Side-chain swaps in a nanobody against a Bacillus thuringiensis helix-turn-helix protein

The target is a helix-turn-helix domain-containing protein from Bacillus thuringiensis.

Target sequence: MNIYEKSHKLSDSEFKRLIGVQRDTFEEMLQILRKAYAYIHQSRGRKSKLLIEEMLFVTLKYLRQYPTMKELAFEYNVAESTIHRTITWVEDILIRSRKFTLPSRKALVQSNSSIEYV

Starting nanobody (VHH), numbered sequentially along the chain: EVQLVESGGGLVRAGGSLRLSCAASLRDPSRPIFTMGWFRQDPGKEREFVAAINMIDGDTSYPDSVKGRFTISKDNARNAVYLQMNNLKPEDTAVYYCAVSWNYSTKPEEYAYWGQGTQVTVSS

Here is the predicted structure of the unmutated complex.
């Protein structure tokens, strides 16, 4: 069972504490990523090795906990380069949408606190 | 880099209609265009926002001067947008420019690539 399927059993409060964003915000991010992916891959490119929801979870986990790329690659059974490209792509789409503010790396390095999103 | 080709301009009587087309060619297809838009300009004036569409989710924006008369639509397979202009007025006479932004925006300073423009002339 993937992490997204498990997340449906959480209350909204538990979801925010685990994932670092409100469930509604996560779902909005996910819908934007799905639409962007569909646009890019209409007639071009290869399907990702990760599900779109997995790509988002990987990115939010990275931004909140800063696991190594190798740890994420092992967890999701993909190459480290796939993890790097995934995080880069997800951040790019979310930043360019102008609907979200992602945390700065400086704030994450200085604190073990939960990431705050707008 | 993005190159833009506009078409569909011309001369039309007041009350008539025109349909403008713009196709974008992308150097890097892995990074999607977020906004395609139309602007228009009279000589000596700043470019005026006419219409924009979010290429990802399809949301559209129009100024009050054209709302209800102009409709922007997209074709993601062709990276193209169309501007249907109905009930045209002489004050709609201008050069119309297609433009691309990497972010969702209606502000001309946030558009990175511009077409050469197509003349629209509305006579009484």
């Amino acid at each position: 069972m993937n992490i997204y399927e498990k997340s449906h059993k959480l209350s909204d409060s538990e979801f925010k504490r685990l994932i670092g964003v409100q469930r509604d915000t996560f779902e909005e991010m996910l819908q934007i990523l799905r639409k962007a992916y569909a646009y890019i891959h209409q007639s071009r490119g290869r399907k990702s090795k990760l599900l779109i929801e997995e790509m988002l979870f990987v990115t939010l986990k990275y931004l909140r906990q800063y696991p190594t790329m190798k740890e994420l690659a092992f967890e999701y059974n993909v190459a480290e380069s796939t993890i790097h490209r995934t995080i880069t792509w997800v951040e790019d789409i979310l930043i360019r949408s102008r609907k979200f503010t992602l945390p700065s790396r400086k704030a994450l390095v200085q604190s073990n606190s939960s990431i705050e999103y707008v | 880099e993005v190159q833009l080709v506009e078409s569909g301009g011309g001369l039309v009587r007041a009350g008539g209609s025109l349909r403008l087309s713009c196709a974008a060619s992308l150097r890097d297809p892995s990074r999607p265009i977020f906004t395609m838009g139309w602007f228009r300009q009279d000589p000596g004036k700043e470019r005026e926002f006419v219409a924009a569409i979010n290429m990802i989710d399809g949301d559209t924006s129009y100024p009050d001067s054209v709302k209800g008369r102009f409709t922007i639509s997209k074709d993601n397979a062709r990276n193209a947008v169309y501007l249907q202009m109905n009930n045209l007025k002489p004050e709609d006479t201008a050069v119309y420019y297609c433009a691309v932004s990497w972010n969702y925006s209606t502000k001309p300073e946030e558009y990175a690539y511009w077409g050469q423009g197509t003349q629209v002339t509305v006579s009484s």

All structures and outcomes here are predicted rather than measured, so real binding may differ.

1. The binder is modified through R31N in CDR1 and N103R in CDR3, and its predicted affinity falls. Together the swaps move a positive charge from one loop to the other. Neither this variant nor the starting design settles into a reliable position on the target, so contacts cannot explain the drop. The starting design remains the current lead.

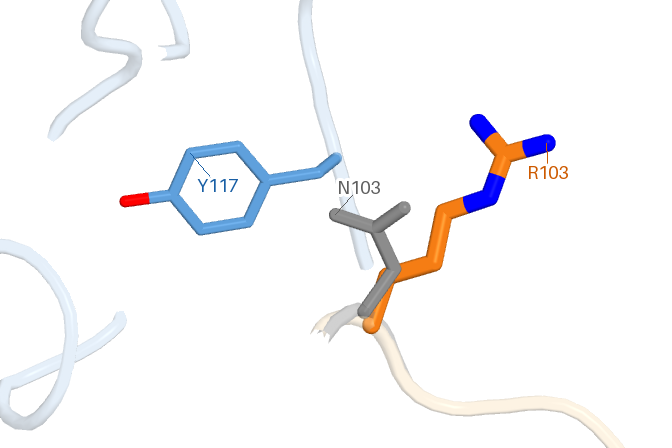
N103R near target Y117, with the old binder laid onto the new pose, the old side chain in gray, the new one in orange and the target in blue. Dashes in these pictures mark polar contacts in a single prediction; a bond that most other predictions lack is treated as absent in the text.

2. If Y104W is applied to CDR3, binding is expected to go up. The binder now has a defined placement, in which its W104 makes a backbone-to-backbone hydrogen bond with target R96 and rests against target R98. Tyrosine has the same backbone, so the gain probably comes from the larger indole ring, which offers a broad face to an arginine side chain. This variant becomes the current lead.

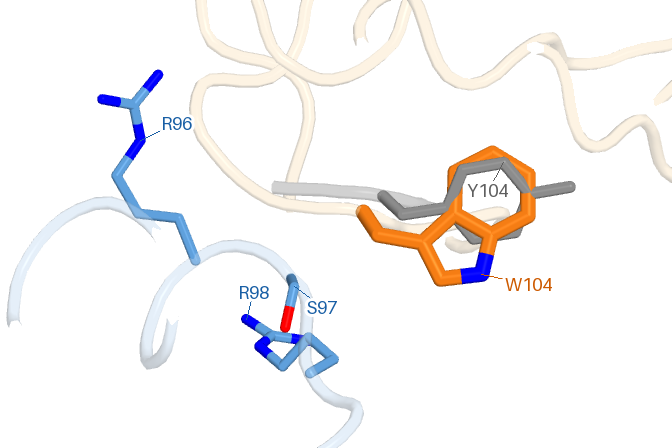
Y104W beside target R96, S97 and R98.

3. The variant with R31Y and F34G, both in CDR1, is assessed here, and its modelled binding is far weaker than the current lead's. In the lead, binder R31 forms a salt bridge with target D92 and lies against target R96, while binder F34 covers target I93, R96 and S97. The variant has no dependable placement. Glycine removes the whole ring and loosens the backbone, a plausible cause, though this pair alone cannot separate the swaps.

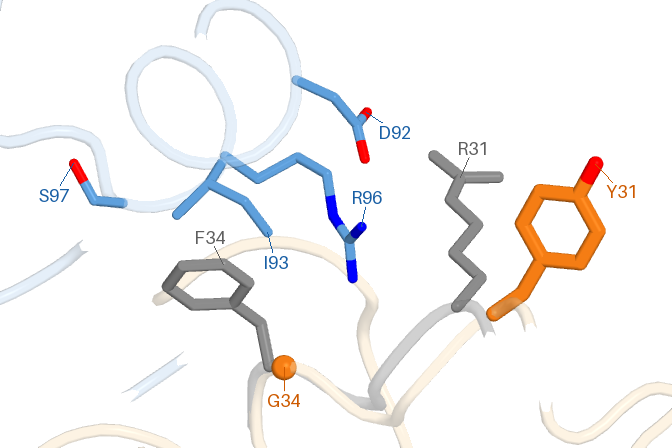
R31Y and F34G laid onto the earlier design's pose, with target D92, I93, R96 and S97.

4. Per the model, R31Y alone probably leaves recognition of the target intact. Tyrosine still leans on target R96. It gives up the salt bridge to target D92 but also removes a positive charge from beside R96, and those effects may cancel. This points to F34G as the likely problem in variant 3. The current lead keeps R31.

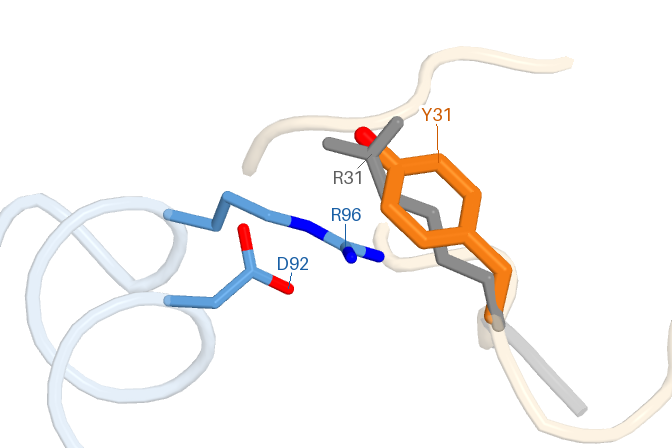
R31Y with target D92 and R96.

5. Where F34W and W104D are made, the binder's computed affinity drops steeply. The lead's F34 contacts with target I93, R96 and S97, and its W104 contacts with target R96 and R98, give way to an uncertain placement. Tryptophan may be too bulky at 34, and aspartate at 104 cannot supply an aromatic face, however attractive its charge looks beside arginines. Either swap could be responsible, and neither is kept.

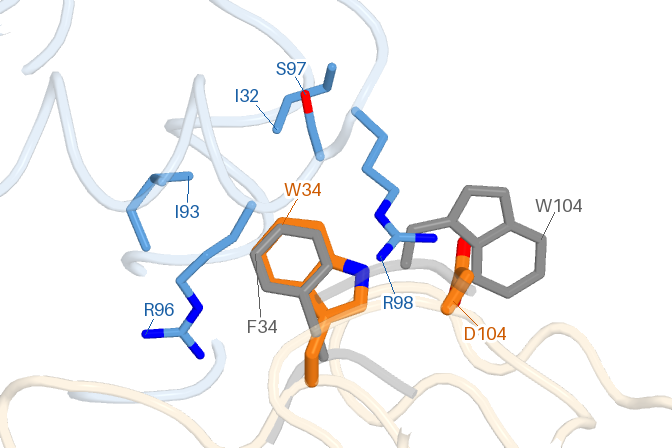
F34W and W104D with target I32, I93, R96, S97 and R98.

6. The binder is changed through R31Q in CDR1 and D57W in CDR2, and its predicted affinity falls sharply. The swaps remove the charges that pair binder R31 with target D92 and binder D57 with target K99, and the binder no longer docks convincingly. Since position 31 can lose its charge in variant 4, a bulky ring replacing the acid at 57 is the likelier cause, though neither swap is tested alone. The current lead stands.

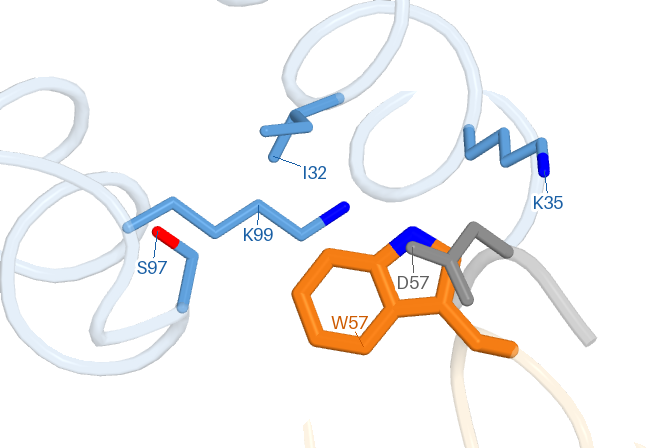
D57W with target I32, K35, S97 and K99.

7. If I33R and F34L are applied to CDR1, binding is predicted to go down a long way. In the lead, binder I33 only grazes target Y39 and R96, whereas binder F34 sits against target I93, R96 and S97. No clear binding mode survives. Leucine may fill the ring's space poorly, or the new arginine may be repelled by target R96. Both swaps are dropped.

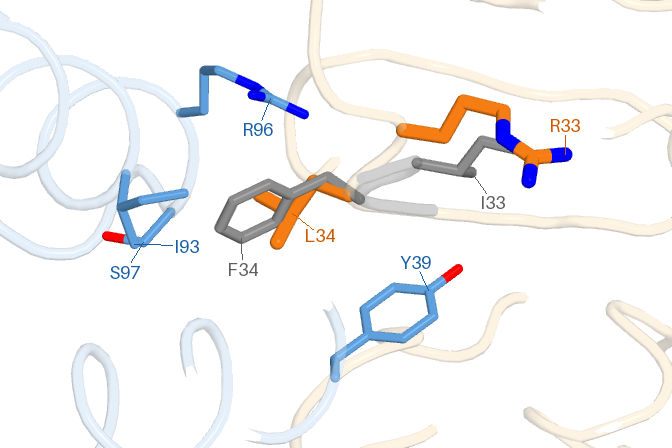
I33R and F34L laid onto the earlier design's pose, with target Y39, I93, R96 and S97.

8. Next comes the variant with R31Y and D57E, and its computed binding is on par with the current lead's. Binder E57 keeps the salt bridge to target K99 and also reaches target I32, consistent with either acid serving here. Binder Y31 now lies against target W89, D92 and R96 and hydrogen bonds to D92. However, binder P32 and W102 lose their backbone hydrogen bonds to target R96, which may offset the new contacts. The lead is unchanged.

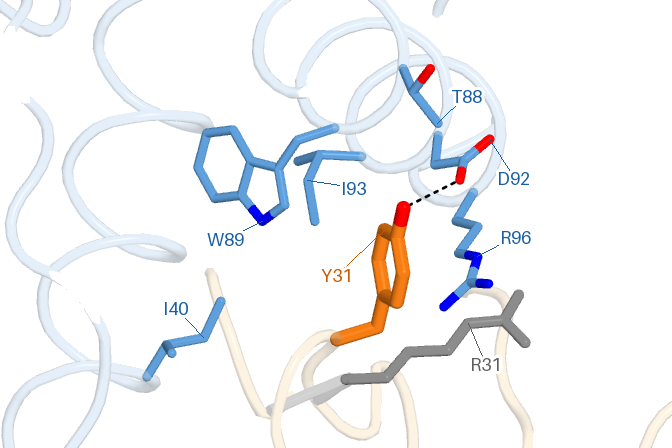
R31Y with target I40, T88, W89, D92, I93 and R96.

9. Per the model, W102D in CDR3 probably makes little difference to recognition. Binder position 102 makes a backbone hydrogen bond to target R96 with either residue, which may be why such a drastic change of side chain is tolerated. The neighboring binder N103 loses its contact with target R96 at no evident net cost. The current lead retains W102.

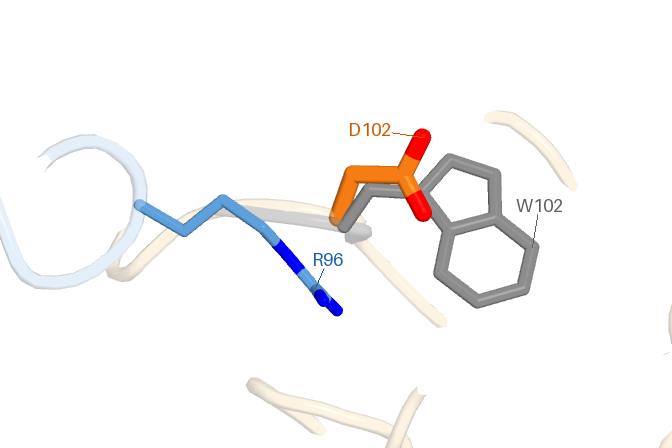
W102D beside target R96.

10. Where D59E in CDR2 and N103V in CDR3 are made, predicted affinity climbs. Binder D59 has a salt bridge with target K99, while E59 only brushes that lysine in this variant. Binder V103 lies against target R96 and R98, just as the asparagine does. Valine may suit the aliphatic stems of those arginines better, but the contacts show no obvious gain and neither swap is isolated. Both are carried into the current lead.

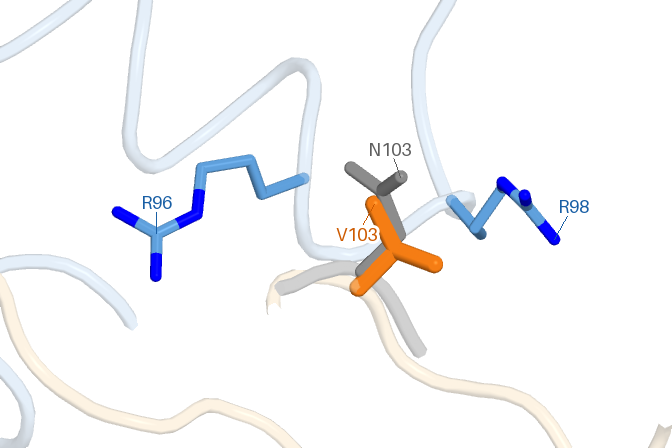
N103V with target R96 and R98.

11. The binder is modified through P32F in CDR1 and I56V in CDR2, and its modelled affinity rises. Binder F32 keeps proline's contacts with target Y39, I40 and I93 and the backbone hydrogen bond to target R96, and now packs against R96 as well. Binder V56 touches target K35, A36 and Y39, as isoleucine does. Nearby, binder I33 gains a backbone hydrogen bond to target Y39, while binder R31 lets go of target D92 and R96. The phenyl ring plausibly covers this hydrophobic helical surface better, though I56V may contribute too. The current lead takes both swaps.

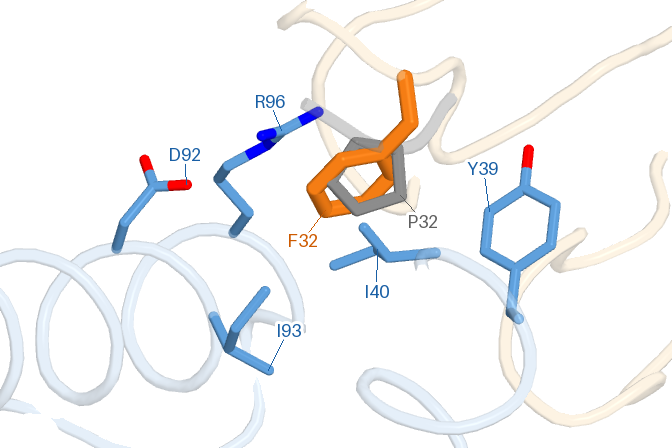
P32F with target Y39, I40, D92, I93 and R96.

12. If N54D in CDR2 and W104Y in CDR3 are applied, binding is expected to go down markedly. Binder Y104 keeps the backbone pairing with target R96 and still touches target R98, but lacks tryptophan's contact with target S97 and its backbone hydrogen bond to R98. That agrees with the preference for tryptophan in variant 2. Binder position 54 has no lasting target contact before or after, although its new charge could act indirectly. Neither swap is kept.

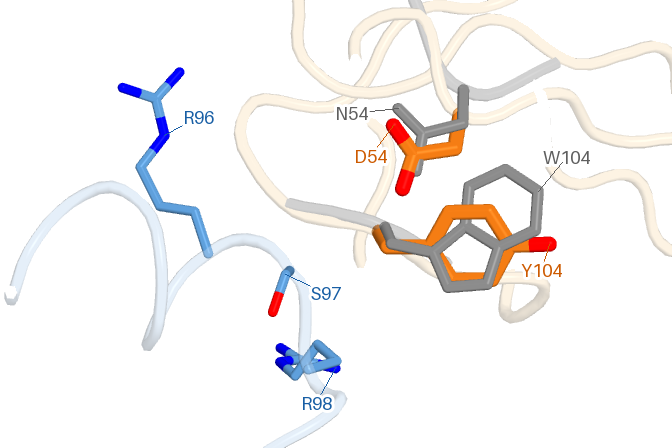
W104Y and N54D with target R96, S97 and R98.

13. The variant assessed here has R31K in CDR1 and P108A in CDR3, and its predicted binding is about level with the current lead's. Neither position engages the target consistently, in the lead or in the variant, which probably explains the lack of effect. The lead stays as it is.

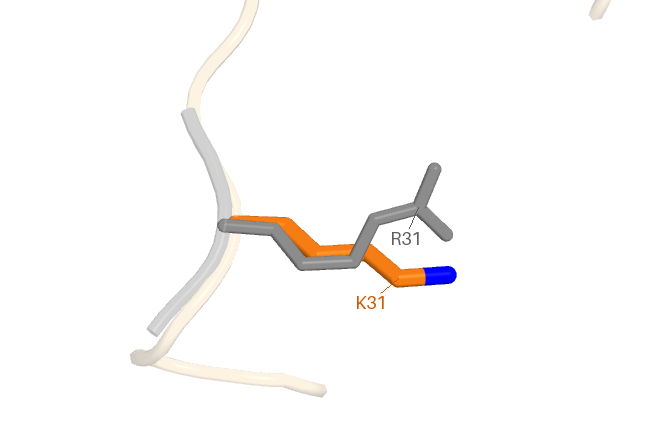
R31K, with no target residue close enough to be drawn.

14. Per the model, F34R in CDR1 with V56F in CDR2 probably impairs recognition severely. In the current lead, binder F34 rests on target R96 and S97, and binder V56 meets the target helix at K35, A36 and Y39. The variant cannot be placed with confidence. Arginine would bring a like charge toward target R96, and phenylalanine may crowd the helix, so either could be at fault. Both are discarded.

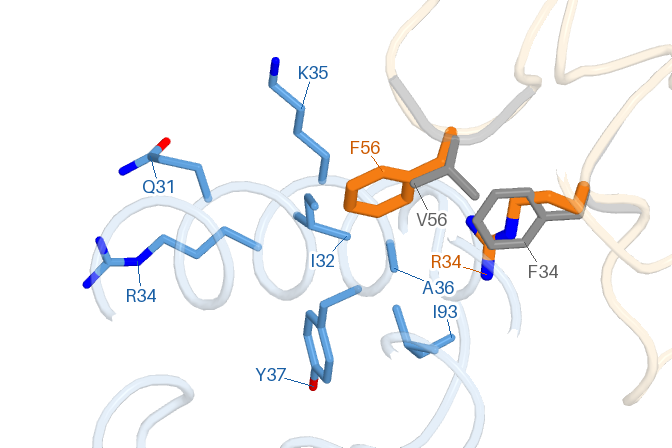
F34R and V56F laid onto the earlier design's pose, with target residues including I32, K35, A36 and I93.

15. Where V56E alone is made, computed affinity plunges. The valine's fit against target K35, A36 and Y39 is lost, along with any well-defined docking. Glutamate might look like a partner for target K35, but it would probably have to shed water against the alanine and the tyrosine ring. With isoleucine and valine both accommodated, this spot appears to prefer a modest aliphatic side chain. The current lead keeps V56.

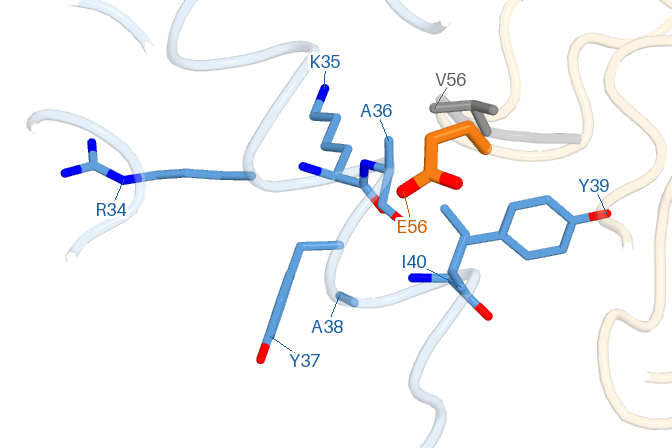
V56E laid onto the earlier design's pose, with target residues R34 through I40.

The best design overall is variant 11, which carries P32F, I56V, D59E, N103V and Y104W. It is predicted to bind far better than the start, with moderate confidence in the modelled interface.

Final sequence: EVQLVESGGGLVRAGGSLRLSCAASLRDPSRFIFTMGWFRQDPGKEREFVAAINMVDGETSYPDSVKGRFTISKDNARNAVYLQMNNLKPEDTAVYYCAVSWVWSTKPEEYAYWGQGTQVTVSS

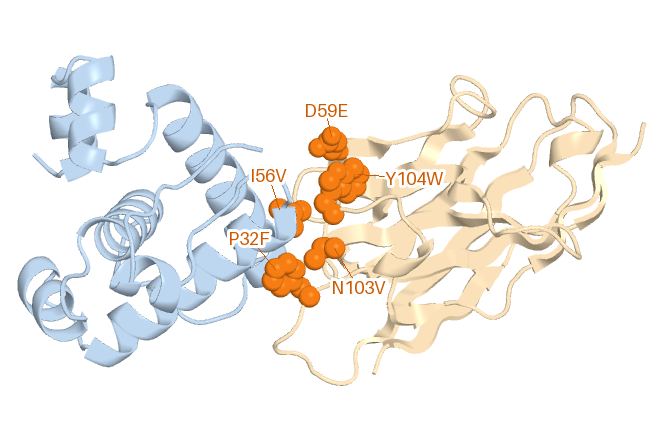
The whole final complex, with the target in pale blue, the binder in pale orange and the side chains that differ from the start as orange spheres.

On the target's helical surface, the predictions favor hydrophobic coverage. Binder F32 lies over target Y39, I40 and I93, binder F34 over target R96 and S97, and the small aliphatic binder V56 against target K35, A36 and Y39. Binder M55 and framework N76 also touch target Y39.

Along target R96 to R98, they favor tryptophan at binder position 104, the only swap shown to help by itself, with V103 beside it and backbone hydrogen bonds to target R96 from binder positions 32, 102 and 104. Acids suit the target's basic loop: in the final model, binder E59 forms a salt bridge with target K99, and binder E110 with target R98. Binder positions 31, 102 and 108 tolerate at least some change.

The predictions argue against putting glutamate at binder position 56 or giving up tryptophan at 104. On the less direct evidence of paired swaps, they also favor keeping phenylalanine at 34 and an acid at 57, and avoiding a bulky ring at 56.